Designing a nanobody against a Helicobacter YlxR domain-containing protein

A loop proline, its ring available for nonpolar contact, marks this site on a YlxR domain-containing protein from Helicobacter. The starting nanobody meets it with both CDR1 and CDR3. Every structure and outcome here is a computed view of the interface, not a laboratory measurement.

Target: MSKVTRYYATKSVRMCVACRQRDLQKNLIRFKVLESALQLYDGSGRSFYVCYMCLPQRKTQQIIKRIVKKAENLQEQIEEIAQICQK

Starting binder: EVQLVESGGGLVQPGGSLTLSCAASGSISSLYLVAWYRQAPGKKRELVAGILKNGYTSYMDSVKGRFTISRDNAKNSVYLQMNSLRAEDTAVYYCTANKRAVITSDDDTYWGQGTLVTVSS

Predicted complex (target, then binder):
Amino acid sequence: MSKVTRYYATKSVRMCVACRQRDLQKNLIRFKVLESALQLYDGSGRSFYVCYMCLPQRKTQQIIKRIVKKAENLQEQIEEIAQICQK
Amino acid sequence: EVQLVESGGGLVQPGGSLTLSCAASGSISSLYLVAWYRQAPGKKRELVAGILKNGYTSYMDSVKGRFTISRDNAKNSVYLQMNSLRAEDTAVYYCTANKRAVITSDDDTYWGQGTLVTVSS
């Protein structure tokens, strides 16, 4: 494994807020947090990561609700983002 | 409605291998996530491995490198290849499926009956 490849792999490791496991960024959904909404991360602003396997769990959705707080239709936003990421 | 039926559990020696199968009665390719959970007596249920609609796979740390999840859409089945088995892998293994990412009702999640895996010398 080249030093460059190992370096980029290390730099792109992030933690799922739900299960606290680390994974490659490409294996995680990155959500952008707006004041009262979620969207797919677009390159700037506050964000957090969730692994795809944790997303259906009730505790994960409760964690997301605490992060975004006043969002209406949060479940629909999460579903839409997750479907986009799986295309 | 999707029904899931697990098979392939049994008794195996440490270091051995076993393949679990999960056959679905409905289309498995449209499901958001198909996953294996396991539960040992007296322990809480834990997520072992999953395969997403787009084919991405993920594993809990303790099974990485030893277990492989795969999907065969033609046979409407998901498999868990378990190698280098250890005593701590002893559990009832459940196949589960989530038809969507956000679970709003019990109808969004399907569970199999479970298949027992015992790793013992």
């Amino acid at each position: 494994m080249s030093k460059v490849t190992r370096y980029y792999a290390t730099k792109s490791v992030r933690m799922c807020v739900a299960c606290r496991q680390r994974d490659l960024q490409k294996n995680l959904i990155r959500f952008k947090v707006l004041e009262s909404a979620l969207q797919l991360y677009d390159g700037s602003g506050r964000s957090f990561y969730v692994c795809y396997m944790c997303l259906p769990q009730r505790k994960t959705q409760q964690i997301i609700k605490r992060i975004v707080k006043k969002a209406e239709n949060l479940q629909e936003q999460i579903e839409e983002i997750a479907q986009i990421c799986q295309k | 409605e999707v029904q899931l039926v697990e098979s392939g559990g049994g008794l195996v020696q440490p270091g051995g291998s076993l393949t679990l199968s999960c056959a679905a009665s409905g289309s498995i390719s449209s499901l958001y996530l198909v996953a294996w959970y396991r539960q040992a007596p007296g322990k809480k249920r834990e997520l072992v491995a999953g395969i997403l609609k787009n084919g991405y796979t993920s594993y809990m740390d303790s099974v990485k490198g030893r277990f492989t999840i795969s999907r065969d859409n033609a046979k409407n089945s998901v498999y868990l290849q378990m190698n280098s088995l250890r005593a701590e892998d002893t559990a009832v293994y459940y196949c589960t499926a989530n038809k969507r990412a956000v679970i709003t009702s019990d109808d969004d999640t399907y569970w199999g009956q479970g298949t027992l895996v015992t790793v013992s010398s």

Numbering runs sequentially along each chain, without an antibody scheme. Replacements are always in the binder, and each step is built on and compared with the best design so far.

1. Q: Is predicted binding lost with Leu33 to Val, Arg100 to Asn, Ala101 to Val and Thr104 to Ile? A: Yes, it declines sharply. Leu33 rested on target Met53, while Ala101 met target Leu55 and hydrogen-bonded through its backbone to target Glu79. The variant has no reliable placement, and no single replacement can be blamed. The starting design stays.

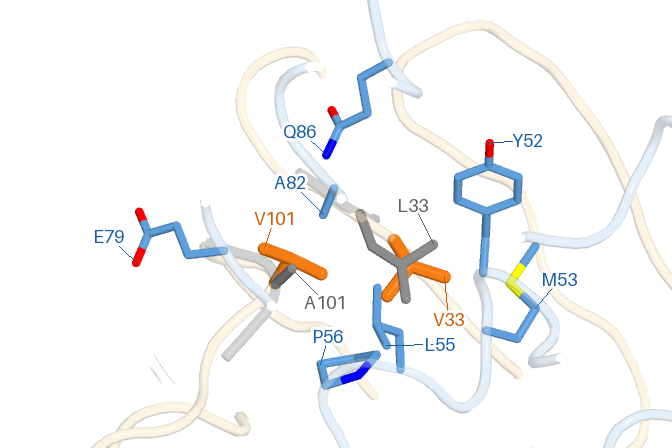
Ala101 to Val and Leu33 to Val near target Met53, Leu55 and Glu79, with old side chains gray, new ones orange and target residues blue. These views use one predicted model apiece and draw its polar contacts as dashes; a bond that most other predictions lack is treated as absent in the text.

2. Q: Is Tyr32 to Val with Asn98 to Leu a predicted improvement? A: No, it is a large setback. Tyr32 hydrogen-bonded to the backbone of target Tyr52 and lay against target Pro56 and Gln86; Asn98 also met that proline. Valine lacks both ring and hydroxyl, which may explain why no dependable complex emerges.

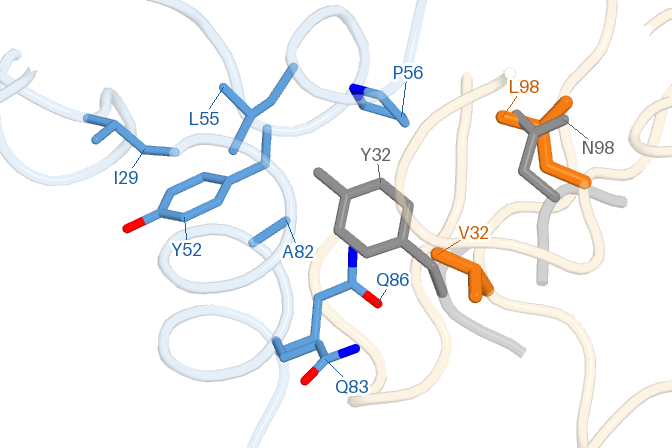
Tyr32 to Val and Asn98 to Leu near target Tyr52 and Pro56.

3. Q: Do Arg100 to His and Ile103 to Glu raise predicted binding? A: They don't; it is flat. Position 100 stays at the fringe, and Glu103 only grazes target Pro56, where isoleucine packed. Neither original side chain seems essential here, but the replacements are not kept.

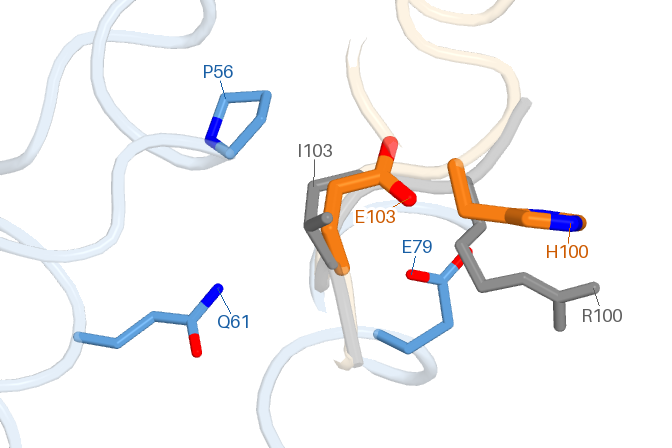
Ile103 to Glu and Arg100 to His near target Pro56, Gln61 and Glu79.

4. Q: Would Tyr32 to Thr with Ile103 to Met make the nanobody bind any differently? A: Yes, far more weakly, by prediction. Both original residues leaned on target Pro56, and the variant cannot be placed with confidence. Threonine has a hydroxyl but is probably too short to stand in for tyrosine.

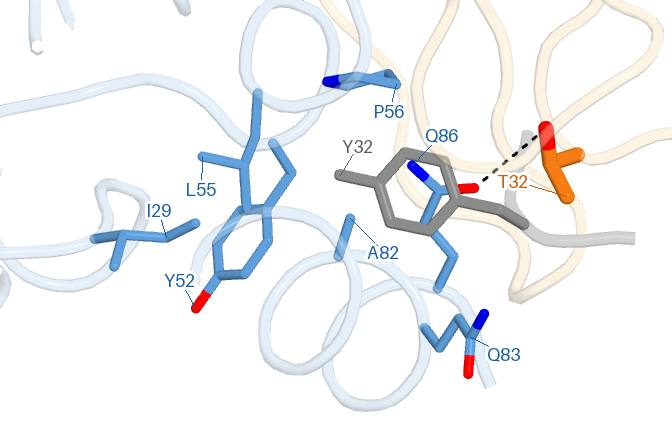
Tyr32 to Thr near target Tyr52, Pro56 and Gln86.

5. Q: Is Thr104 to Phe likely to hurt the interaction? A: No, it is predicted to help. Threonine skimmed target Gln75, whereas the broad phenyl ring lies against it, plausibly burying more surface. Binder Asp61 gains a backbone hydrogen bond to target Gln21, though binder Lys53 and Asn54 lose theirs to target Gln86. Phe104 is carried forward.

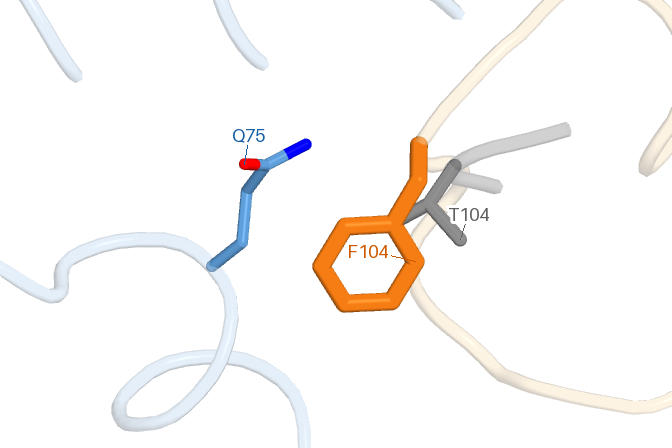
Thr104 to Phe beside target Gln75.

6. Q: Do Tyr32 to Asn and Asn98 to Gln make the association less stable? A: Yes, the modelled association becomes much less stable. No clear binding arrangement remains. Both amides can form hydrogen bonds, but presumably neither replaces the ring that lay against target Tyr52, Pro56 and Gln86.

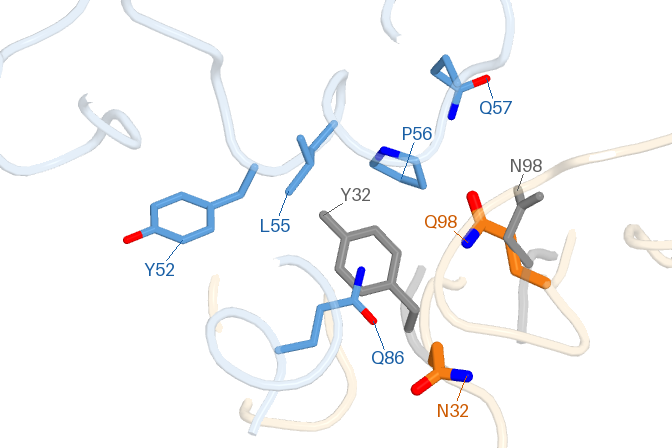
Tyr32 to Asn and Asn98 to Gln near target Tyr52 and Pro56.

7. Q: Is predicted binding lost with Arg100 to Gly, Ile103 to Ala, Phe104 to Ile and Ser105 to Thr? A: Yes, it declines. Position 100 lets go of target Glu79, and position 103 gives up packing along target Pro56, Gln57 and Arg58. New backbone hydrogen bonds to that loop apparently fail to compensate, and binder Tyr32 loses its bond to target Tyr52.

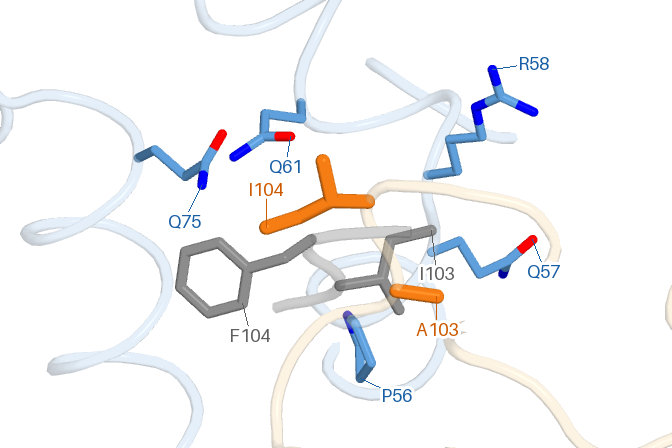
Ile103 to Ala and Phe104 to Ile near target Pro56, Arg58 and Gln75.

8. Q: Is Tyr56 to His with Phe104 to Leu a predicted improvement? A: No, it is a setback. Tyr56 hydrogen-bonded to target Asp23 and Asn27, whereas histidine merely brushes target Lys26. Leu104 scarcely reaches target Gln75. Either smaller side chain could account for the decline.

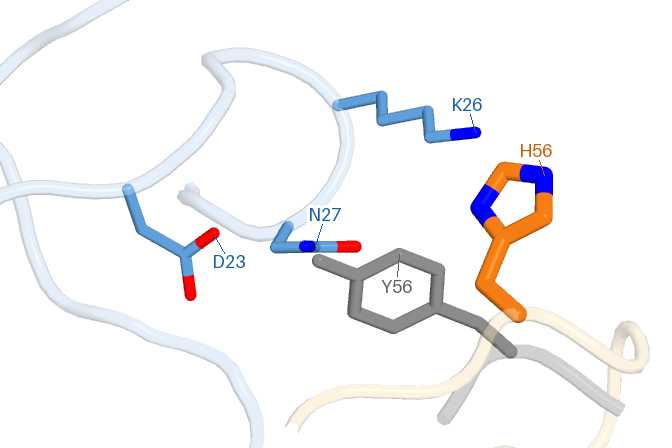
Tyr56 to His near target Asp23, Lys26 and Asn27.

9. Q: Do Tyr32 to Ser and Gly50 to Ile raise predicted binding? A: They don't; they lower it greatly. Serine trades the tyrosine's contacts for a hydrogen bond to target Gln83. Ile50 presses against target Tyr52 and Met53, but binder Leu33 loses that methionine, perhaps through crowding.

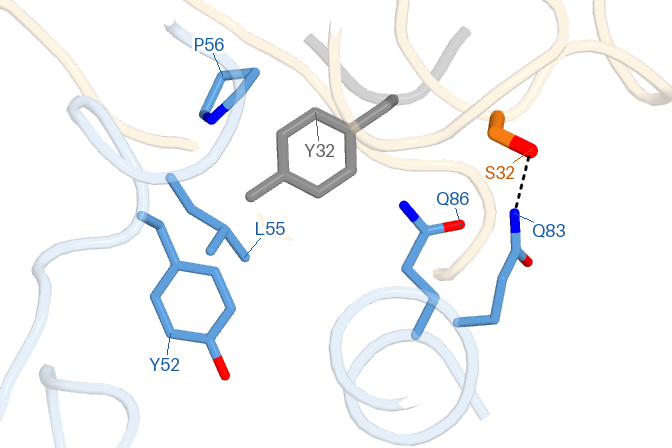
Tyr32 to Ser near target Tyr52, Pro56 and Gln83.

10. Q: Would Tyr32 to Arg, Tyr56 to Asn, Ser58 to Thr and Tyr59 to Met change binding? A: Yes, it is predicted to be far weaker. The old residues touched target Asn27, Tyr52, Met53 and Pro56, among others. The new complex is too uncertain for its contacts to explain the loss.

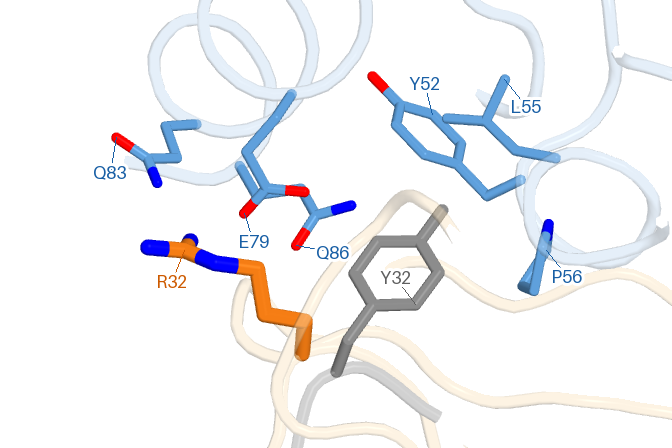
Tyr32 to Arg near target Tyr52, Pro56 and Glu79.

11. Q: Is Leu52 to His likely to hurt the interaction? A: Yes, it is predicted to hurt. Histidine keeps leucine's contact with target Tyr52 and adds hydrogen bonds to that residue's backbone and to target Gln86. However, binder Tyr32 loses its own bond to that backbone and its hold on target Pro56. The two binder residues may compete, so a new hydrogen bond need not be a net gain.

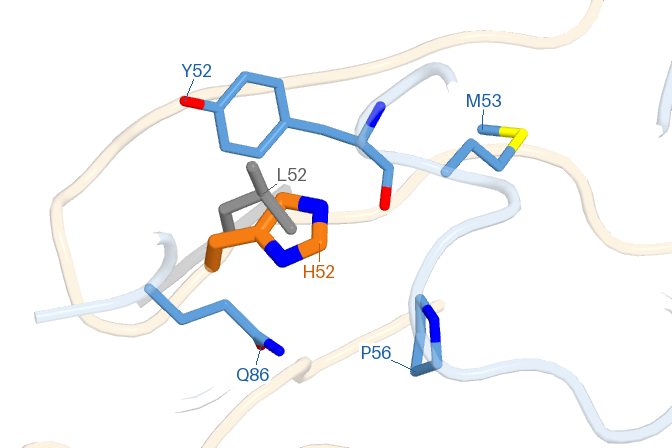
Leu52 to His near target Tyr52 and Gln86.

12. Q: Do Tyr56 to Phe and Ser58 to Gly make the association less stable? A: No, the modelled association becomes more stable. Phe56 stays against target Asn27 without tyrosine's hydrogen bonds, and Gly58 largely releases target Met53. Binder Tyr59 and Asp61 gain hydrogen bonds to target Gln21, suggesting that the trimmed surface settles better. Both replacements are carried forward.

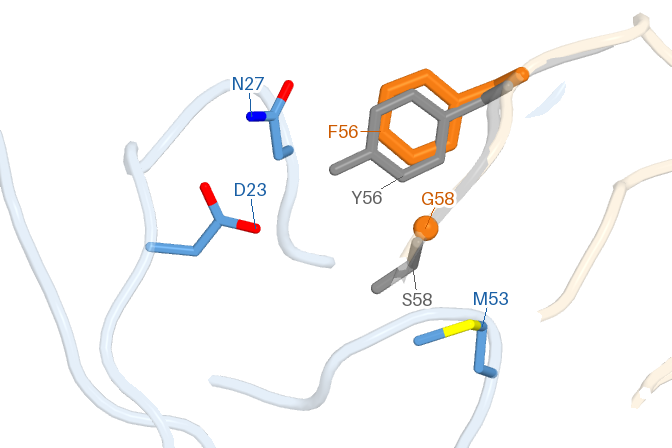
Tyr56 to Phe and Ser58 to Gly near target Asp23, Asn27 and Met53.

13. Q: Is predicted binding lost with Tyr59 to Leu, Asn98 to Trp, Ile103 to Val and Thr109 to Val? A: No, it is gained. Trp98 takes over asparagine's contact with target Pro56, and aromatic faces generally suit proline rings. The other replacements touch little, while binder Met60 gains target Cys19 and binder Phe104 gains target Glu76. Credit cannot be assigned individually, and all four are carried forward.

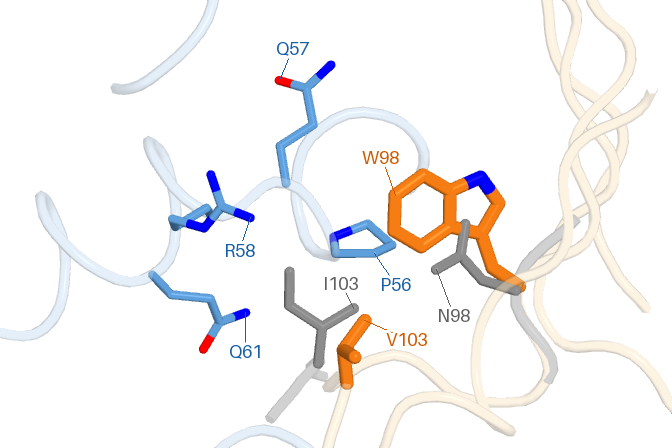
Ile103 to Val and Asn98 to Trp near target Pro56 and Gln57.

14. Q: Is Tyr32 to Ile with Lys53 to Leu a predicted improvement? A: No, it is a major setback, with no trustworthy placement. Lys53 only grazed target Gln86, so suspicion falls on losing the tyrosine's ring and hydrogen bond at target Tyr52, though this pair cannot prove it.

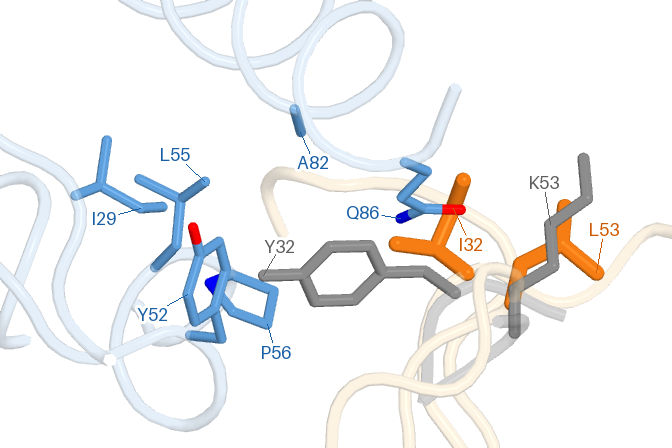
Tyr32 to Ile and Lys53 to Leu near target Tyr52 and Gln86.

15. Q: Do Gly58 to Asn and Phe104 to Ile raise predicted binding? A: They don't; they lower it. Phe104 spanned target Gln75, Glu76 and Glu79, while isoleucine just brushes the glutamine. Asn58 adds contact with target Met53, yet the lost helix coverage may matter more.

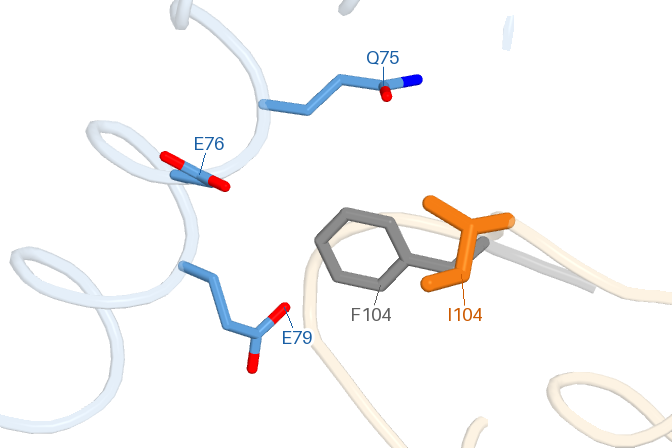
Phe104 to Ile near target Gln75, Glu76 and Glu79.

16. Q: Does Tyr32 to Thr alone make the association less stable? A: Yes, the modelled association becomes far less stable. Without the tyrosine against target Tyr52, Pro56 and Gln86, no convincing complex forms. This isolates position 32 and suggests that it contributed to the earlier losses involving it.

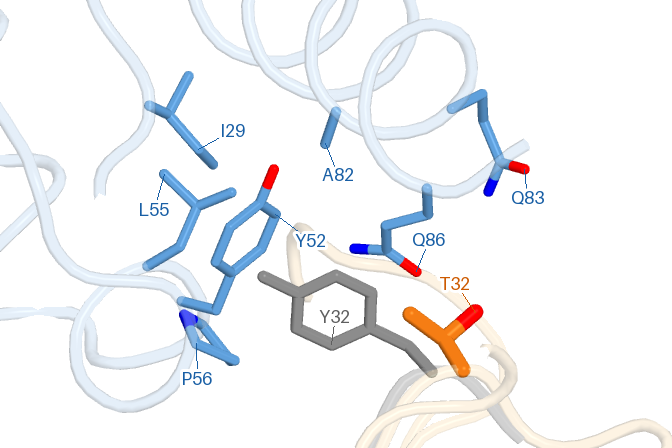
Tyr32 to Thr near target Tyr52, Leu55 and Pro56.

The best design overall comes from step 13 and includes the replacements from steps 5 and 12. Its interface is confidently modelled, and its predicted binding is far better than at the start.

Final binder: EVQLVESGGGLVQPGGSLTLSCAASGSISSLYLVAWYRQAPGKKRELVAGILKNGFTGLMDSVKGRFTISRDNAKNSVYLQMNSLRAEDTAVYYCTAWKRAVVFSDDDVYWGQGTLVTVSS

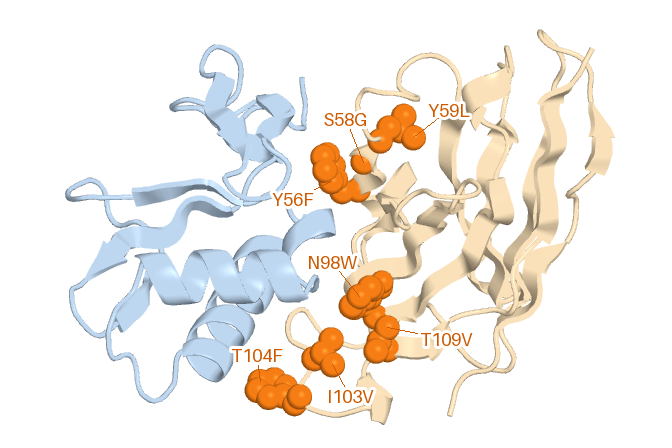
The final complex, target pale blue and binder pale orange, with side chains that differ from the start as orange spheres.

What does this target want? Above all, the predictions favor binder Tyr32, with its ring against target Tyr52, Pro56 and Gln86 and its hydroxyl reaching the target backbone. They also favor an aromatic Phe104 on the helix around target Gln75, and nonpolar leucine over histidine at binder position 52. Binder Phe56, Gly58 and Trp98 belong to favored combinations, though none is tested alone.

In the favored design, binder Leu33 and Leu47 cover target Met53, the backbones of binder Ala101 and Val102 bond to target Glu79, and binder Asp61 engages target Gln21. The predictions argue against replacing Tyr32, swapping Phe104 for a smaller aliphatic side chain, or adding hydrogen bonds at the expense of Tyr32's contacts.